Side-chain swaps in a minibinder against an HMA domain-containing protein

Target, from the Microgenomates group: MNNGQDNKPKVLRFSIKGMHCPSCAILIESDLEDAGVKVSCSYAKQLLEVETPFRSQASEGQAETEKTVKKVVEDLGYKIEAL

Starting design, a 94-residue helical minibinder: HVIDRLRDVLDHMIRAFERLLELLENGKKSYSVDKVERLLRRFIREFDEVIEEFEDIAKASGEDSDEFEKVVRNAERNIERLADRILRKAAELN

Backbone model:
């Protein structure tokens, strides 16, 4: 349990639908990395994990990060839902 | 049937190559040649790993090795053709 001021990145988790092969995850990761978002996409888990930097950890920054992530993923043709 | 499942997965992986080509052709993405090369290397590595996994399963299940090889060779030809088109389109755009 964290009791102090902790500067660890917060991880946002999303469910991805439409990933039928590992190459789909690669494409998602590549585009999100280009958008400056640190991510890990797992085909096996159908899961996208996104790290929020310290400057974006306020609720407004998290909402903007979610908006960017959803736009990038949806532009690639996949469905995404925040967990 | 293990080979039927392989065909399904390979078809989806081929669609990922087709998707990349479509994104370049319709102007939705302006990837550098360098990025396209990295994506293709990652795609091909995953393709090879999938084939290795299914080869082991197919041998354990007594599946027809000639049919397995035919499915793989057909997918490889499609991927080579698509990779060529993708690289040429990327070079054309850059």

The site comprised helical target residues P22, S23, I26, L27, S30, D31, D34, Y43 and L76, and loop residues H20, C21, G77 and Y78. The binder's first helix lay near target H20 and C21, while its second helix and the preceding loop faced the stretch from P22 to D34. All structures and binding effects described here were computed, not measured. Swaps refer to binder residues, and each variant was built on and compared with the current lead, initially the starting design.

(1) H12N replaced a first-helix histidine that rested against target H20. The predicted outcome was a complex of about the same stability, and the swap was not kept. The smaller asparagine only grazed target H20 and C21, suggesting that the histidine's packing had contributed little.

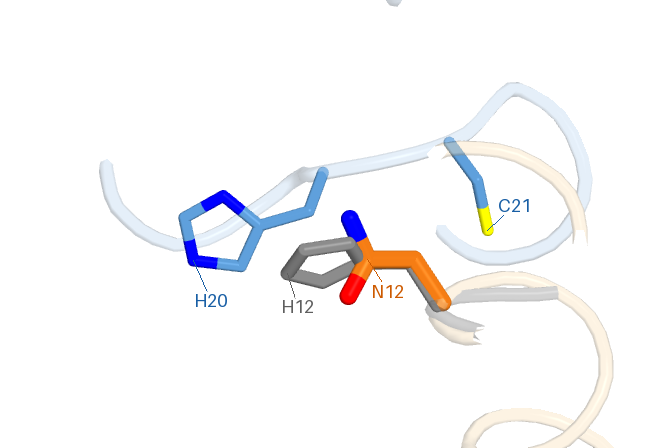
H12N beside target H20 and C21, with the old side chain gray, the new one orange and target residues blue. Each close-up shows one of several predicted models, with close polar atoms joined by dashes; the text counts only contacts that most of the models share.

(2) F43M exchanged a second-helix phenylalanine that lay against target S23 and I26. It amounted to a downgrade in predicted binding. The variant could not be placed reliably on the target, perhaps because a flexible methionine lacked the ring's broad, rigid packing face.

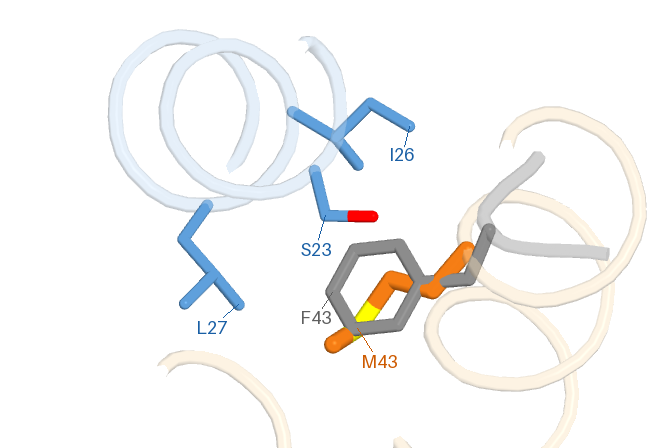
F43M with target S23, I26 and L27.

(3) R5E reversed the charge of a first-helix residue with no stable target contact. Predicted affinity stayed much as it was, and the lead was retained. The glutamate found no steady partner either, consistent with a position outside the interface.

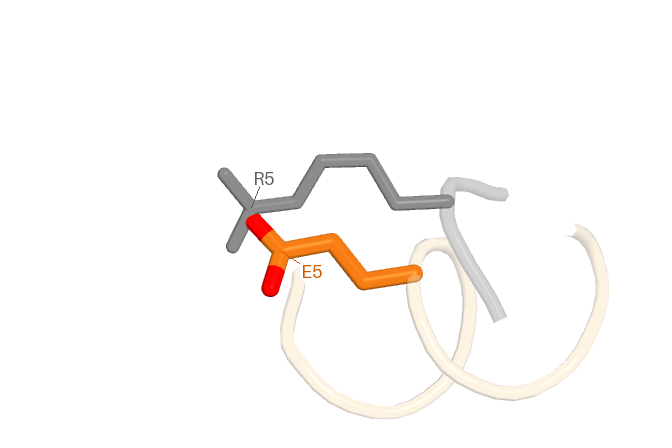
R5E, with no target residue near enough to be drawn.

(4) L39P altered a second-helix leucine that brushed target I26, L27 and S30. Relative to the current lead, it was predicted to be detrimental, and no dependable binding mode emerged. Proline cannot donate a backbone hydrogen bond and probably distorted this interface helix.

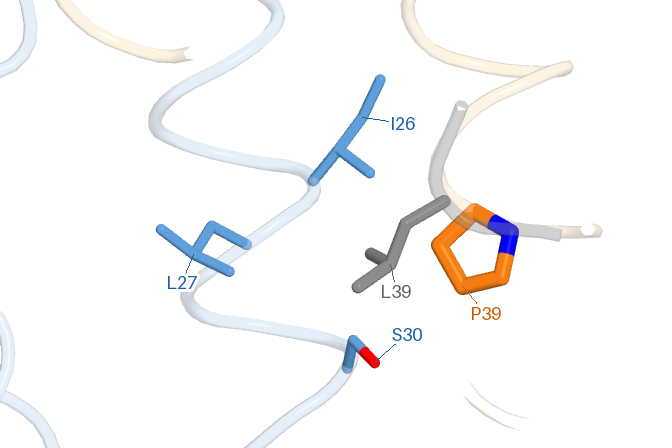
L39P laid onto the earlier design's pose, with target I26, L27 and S30.

(5) H12N+K35Q+V72A changed one residue in each helix. H12 had contacted target H20, and V72 had no steady partner. K35 had hydrogen-bonded to target S30, including its backbone, formed salt bridges with D31 and D34, and lain against D34. The modelled complex was destabilized and its arrangement uncertain. Loss of the lysine's charge was a plausible cause, though this combination did not isolate it.

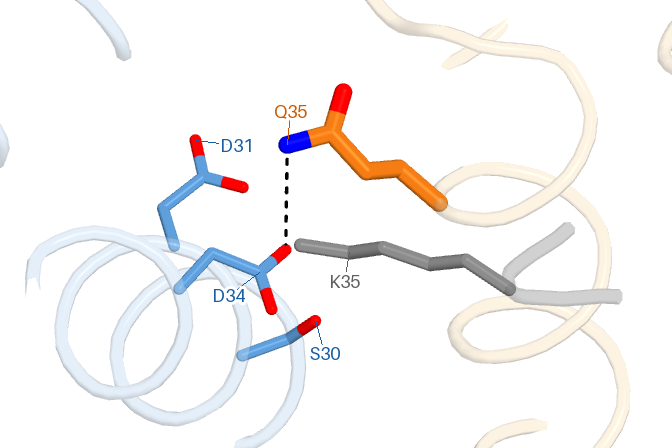
K35Q with target S30, D31 and D34.

(6) K35I substituted isoleucine for the lysine that engaged target S30, D31 and D34. The swap was a step down in predicted binding and gave no reliable docked structure. A branched hydrocarbon can form neither salt bridges nor side-chain hydrogen bonds, so it was probably ill suited to this acidic patch.

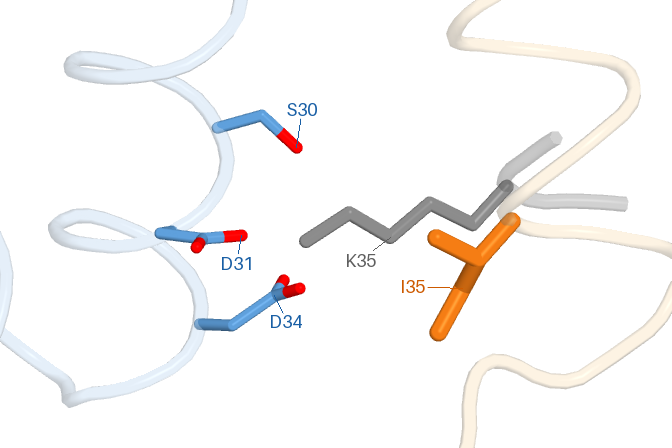
K35I with target S30, D31 and D34.

(7) V9M lengthened a first-helix side chain that only just reached target C21. Predicted affinity improved, and the variant became the current lead. Methionine settled against C21 and Y43 of the target, its longer, flexible chain apparently spanning a gap that valine had left open.

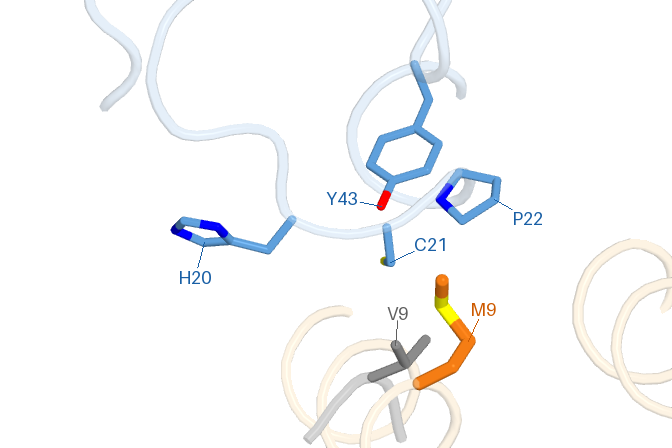
V9M with target H20, C21, P22 and Y43.

(8) F43L put leucine in place of the ring lying against target S23 and I26. The predictions marked it as unfavorable for binding. Leucine kept both partners, binder H12 gained target C21, and binder L39 shifted from target L27 to S30. As with methionine, a nonaromatic side chain seemed a poorer match for this surface.

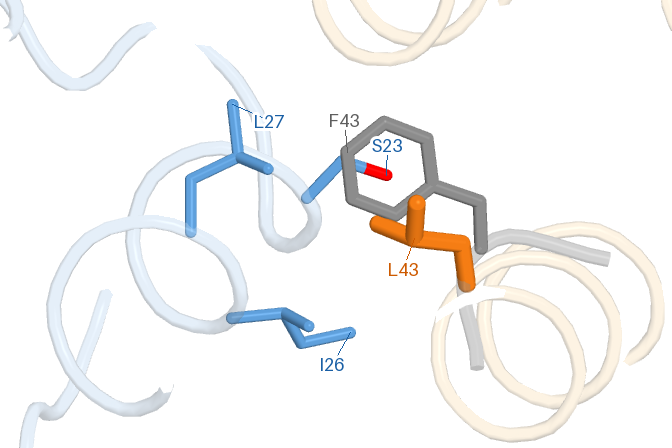
F43L with target S23, I26 and L27.

(9) F43Y added a hydroxyl to the same ring, next to target S23 and I26. The outcome was a large predicted stabilization, and this variant, carrying M9 as well, took the lead. Tyrosine kept the same partners, while binder K35 and L39 gained packing against target S30. The helix may have seated more closely, but no hydrogen bond from the hydroxyl appeared, and the contacts did not fully explain the size of the gain.

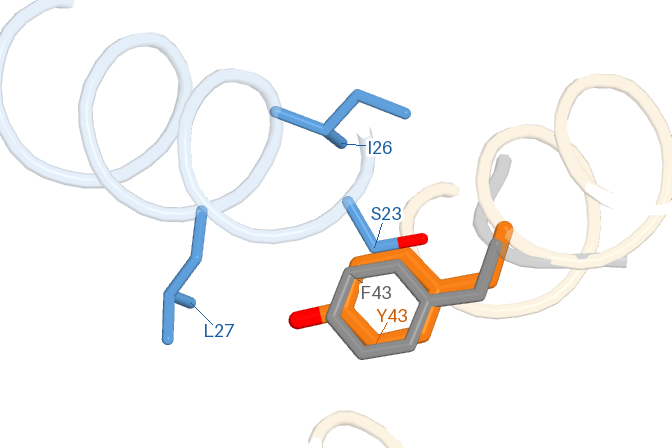
F43Y with target S23, I26 and L27.

(10) K35V shortened the lysine that bonded to target S30 and paired with D31 and D34. It represented a large downgrade in computed binding, with no trustworthy placement on the target. Like isoleucine, valine presumably lacked both the reach and the charge to engage the aspartates.

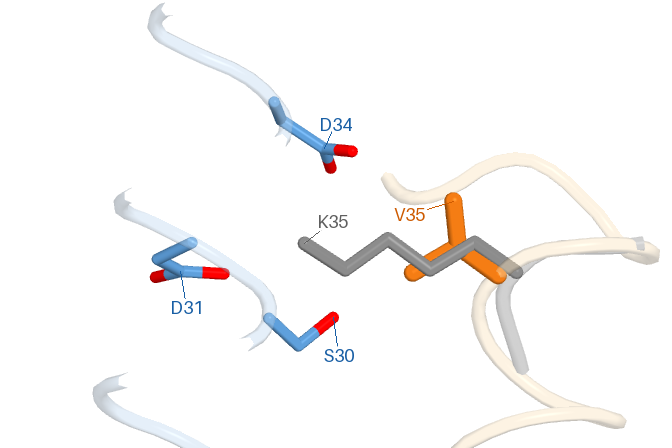
K35V laid onto the earlier design's pose, with target S30, D31 and D34.

(11) A16L enlarged a first-helix alanine in slight contact with target C21 and S23. Predicted affinity weakened sharply. Leucine pressed against target C21, S23 and C24, and binder H12 gained C21. However, binder K35 and L39 lost their packing against target S30, and K35 lost its bond to that residue's backbone. The extra bulk may have levered the second helix out of position.

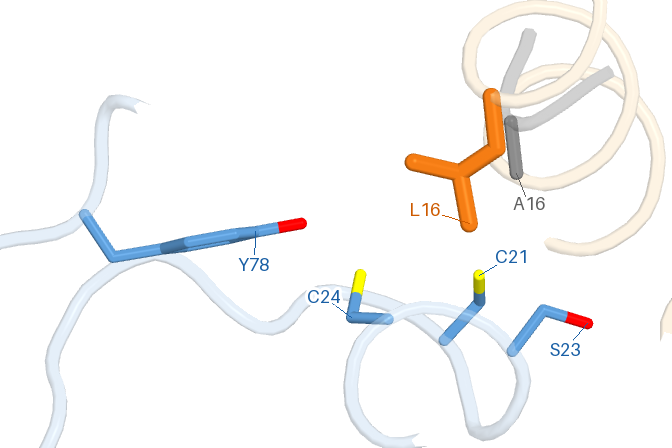
A16L with target C21, S23, C24 and Y78.

(12) H12I+M13F+R19K changed three first-helix residues. H12 had met target H20, M13 had met C21, and R19 had skimmed D75 and L76. The combination was predicted to be strongly detrimental. I12 contacted target H20 and C21, F13 lay against P22, and K19 bonded to the L76 backbone and touched Y78. Binder M9 lost its contacts with target C21 and Y43, possibly through crowding, but no single swap could be blamed.

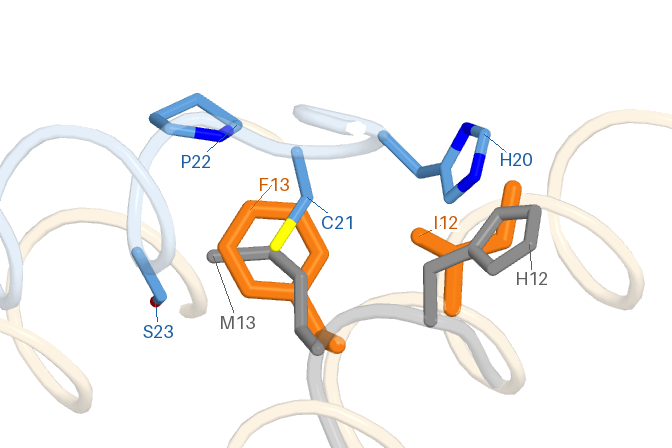
M13F and H12I with target H20, C21, P22 and S23.

(13) Y43H placed a smaller, more polar ring where the binder's tyrosine covered target S23 and I26. The modelled complex was greatly destabilized. Histidine hydrogen-bonded to S23 but gave up the packing. The first helix gained contacts with target C21, P22 and S23, while binder Y31 lost target L27 and binder K35 lost packing against S30. The new bond apparently could not make up for leaving the nonpolar I26 less covered.

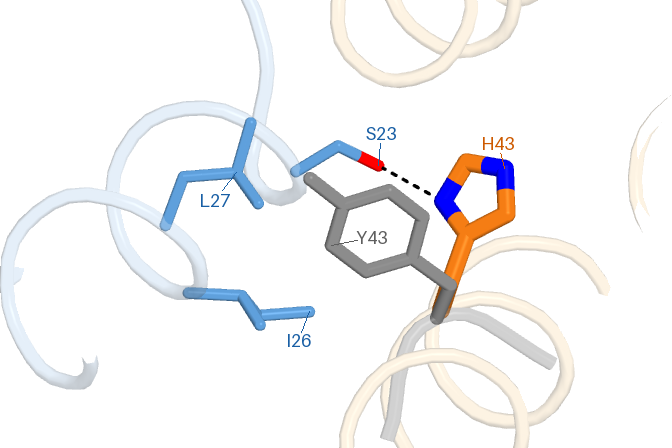
Binder Y43H with target S23, I26 and L27.

(14) Y43G removed the binder side chain lying across target S23 and I26. This was a severe downgrade in predicted binding, and no well-defined complex resulted. Glycine offered almost no packing surface and may also have loosened the helix.

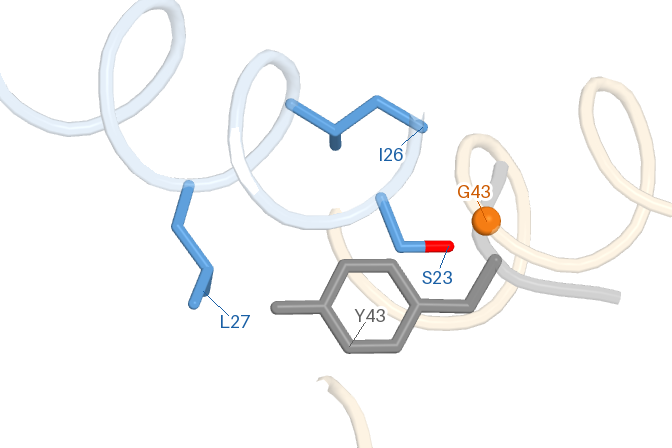
Binder Y43G with target S23, I26 and L27.

(15) H12W+R19K+L39T altered both interface helices. H12 had rested against target H20, R19 had grazed D75 and L76, and L39 had lain against L27 and S30. Predicted affinity rose, and all three swaps entered the current lead. W12 kept the H20 contact, and K19 hydrogen-bonded to the target L76 backbone. T39 only brushed target I26, L27 and S30, and binder K35 lost its packing against S30. The larger ring or the new bond may have helped, but neither was isolated, and the same bond had appeared in the much poorer variant 12.

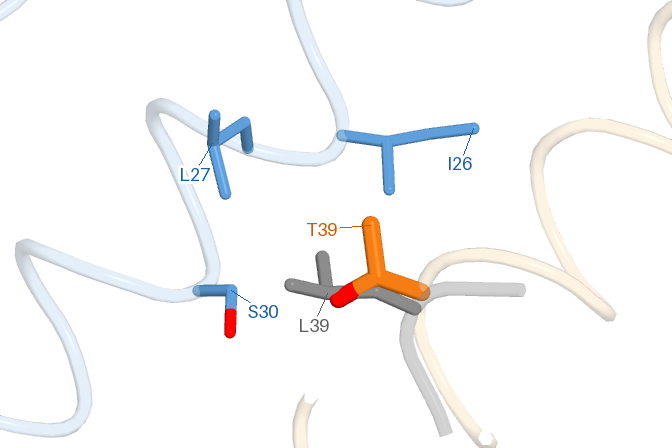
L39T with target I26, L27 and S30.

(16) W12N+K35Q+I51V replaced the tryptophan against target H20, the lysine engaging target S30, D31 and D34, and a second-helix isoleucine with no steady target contact. Relative to the current lead, it was expected to be highly detrimental to binding. Its position on the target was unresolved. The missing charge was again a candidate cause, alongside the lost tryptophan surface.

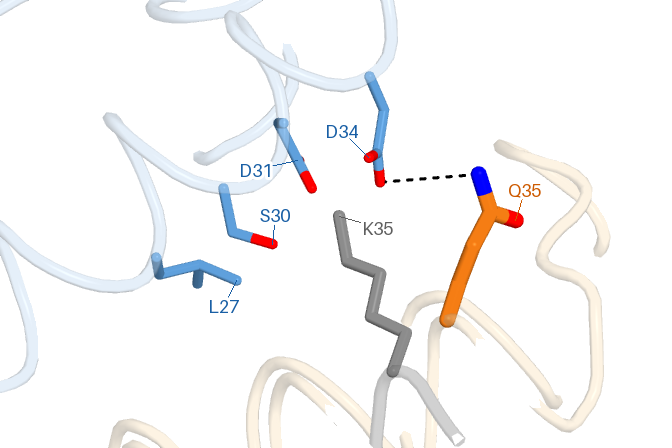
K35Q with target L27, S30, D31 and D34.

(17) K35Q alone exchanged the lysine at target S30, D31 and D34 for a neutral amide. The predicted outcome was a far less stable complex, with no reliable binding mode. Glutamine can hydrogen-bond but cannot form salt bridges, so polarity alone appeared insufficient. This swap by itself could have accounted for the losses in variants 5 and 16.

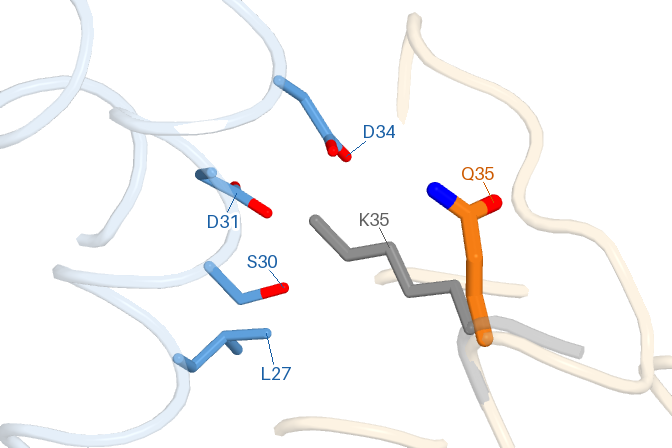
K35Q laid onto the earlier design's pose, with target L27, S30, D31 and D34.

(18) W12N+K35Q+Y43M changed the binder residues facing target H20, the S30/D31/D34 patch and the S23/I26 surface, respectively. Together they were a major downgrade in computed binding, and the variant could not be docked with confidence. Since K35Q had produced such a result unaided, the effects of the other two swaps could not be separated.

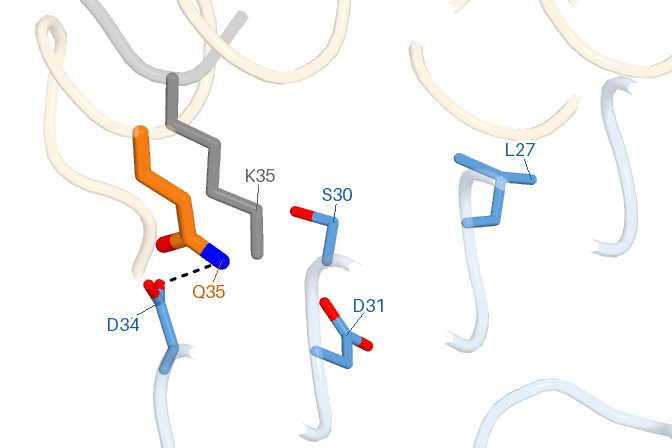
K35Q with target L27, S30, D31 and D34.

(19) Y43M alone replaced the binder's tyrosine against target S23 and I26. Predicted affinity fell steeply. Methionine lay against target I26 and L27 instead, and binder W12, A16 and K19 gained contacts with target C21, S23 and L27, respectively. Binder M9 lost target P22, and binder Y31 lost its packing against target L27 and D31. The ring had probably helped hold the whole interface in register.

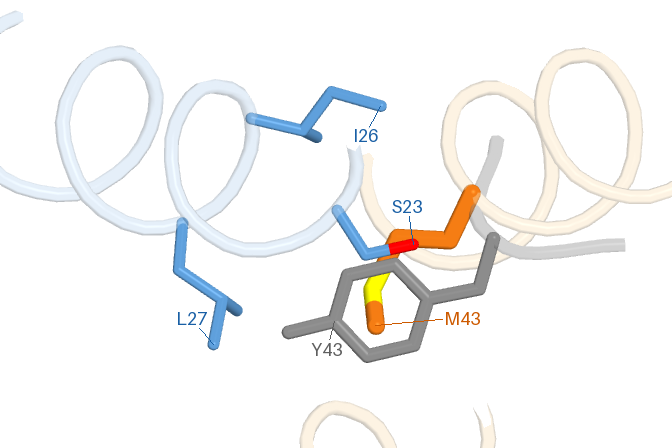
Binder Y43M with target S23, I26 and L27.

The best design overall was variant 15, which carried V9M+H12W+R19K+L39T+F43Y. It had a confidently modelled interface and was predicted to bind far better than the starting design.

Final design: HVIDRLRDMLDWMIRAFEKLLELLENGKKSYSVDKVERTLRRYIREFDEVIEEFEDIAKASGEDSDEFEKVVRNAERNIERLADRILRKAAELN

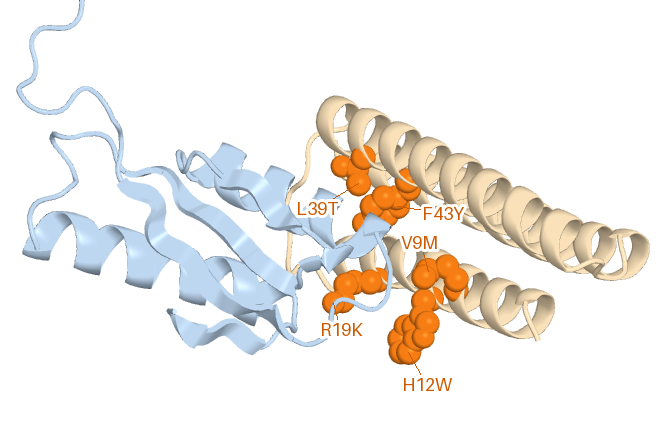
The whole final complex, with the target pale blue, the binder pale orange and side chains differing from the start as orange spheres.

The predictions favored two anchors on the binder's second helix. Position 35 called for lysine, long and positively charged, to reach target S30, D31 and D34. Position 43 called for a large aromatic ring over target S23 and I26, with tyrosine well ahead of phenylalanine. On the first helix, methionine was favored at position 9, near target C21 and P22, and the small alanine over leucine at 16. W12, K19 and T39 were supported only as a set.

The final interface also included binder M13 against target C21, K29 and Y31 engaging target D31, R42 against target I26, and E46 against target P22 and I26, though none was varied alone. The predictions argued against neutral residues at 35, smaller or nonaromatic ones at 43, proline at 39 and added bulk at 16. New local contacts were generally not favored when they came at the cost of established ones elsewhere.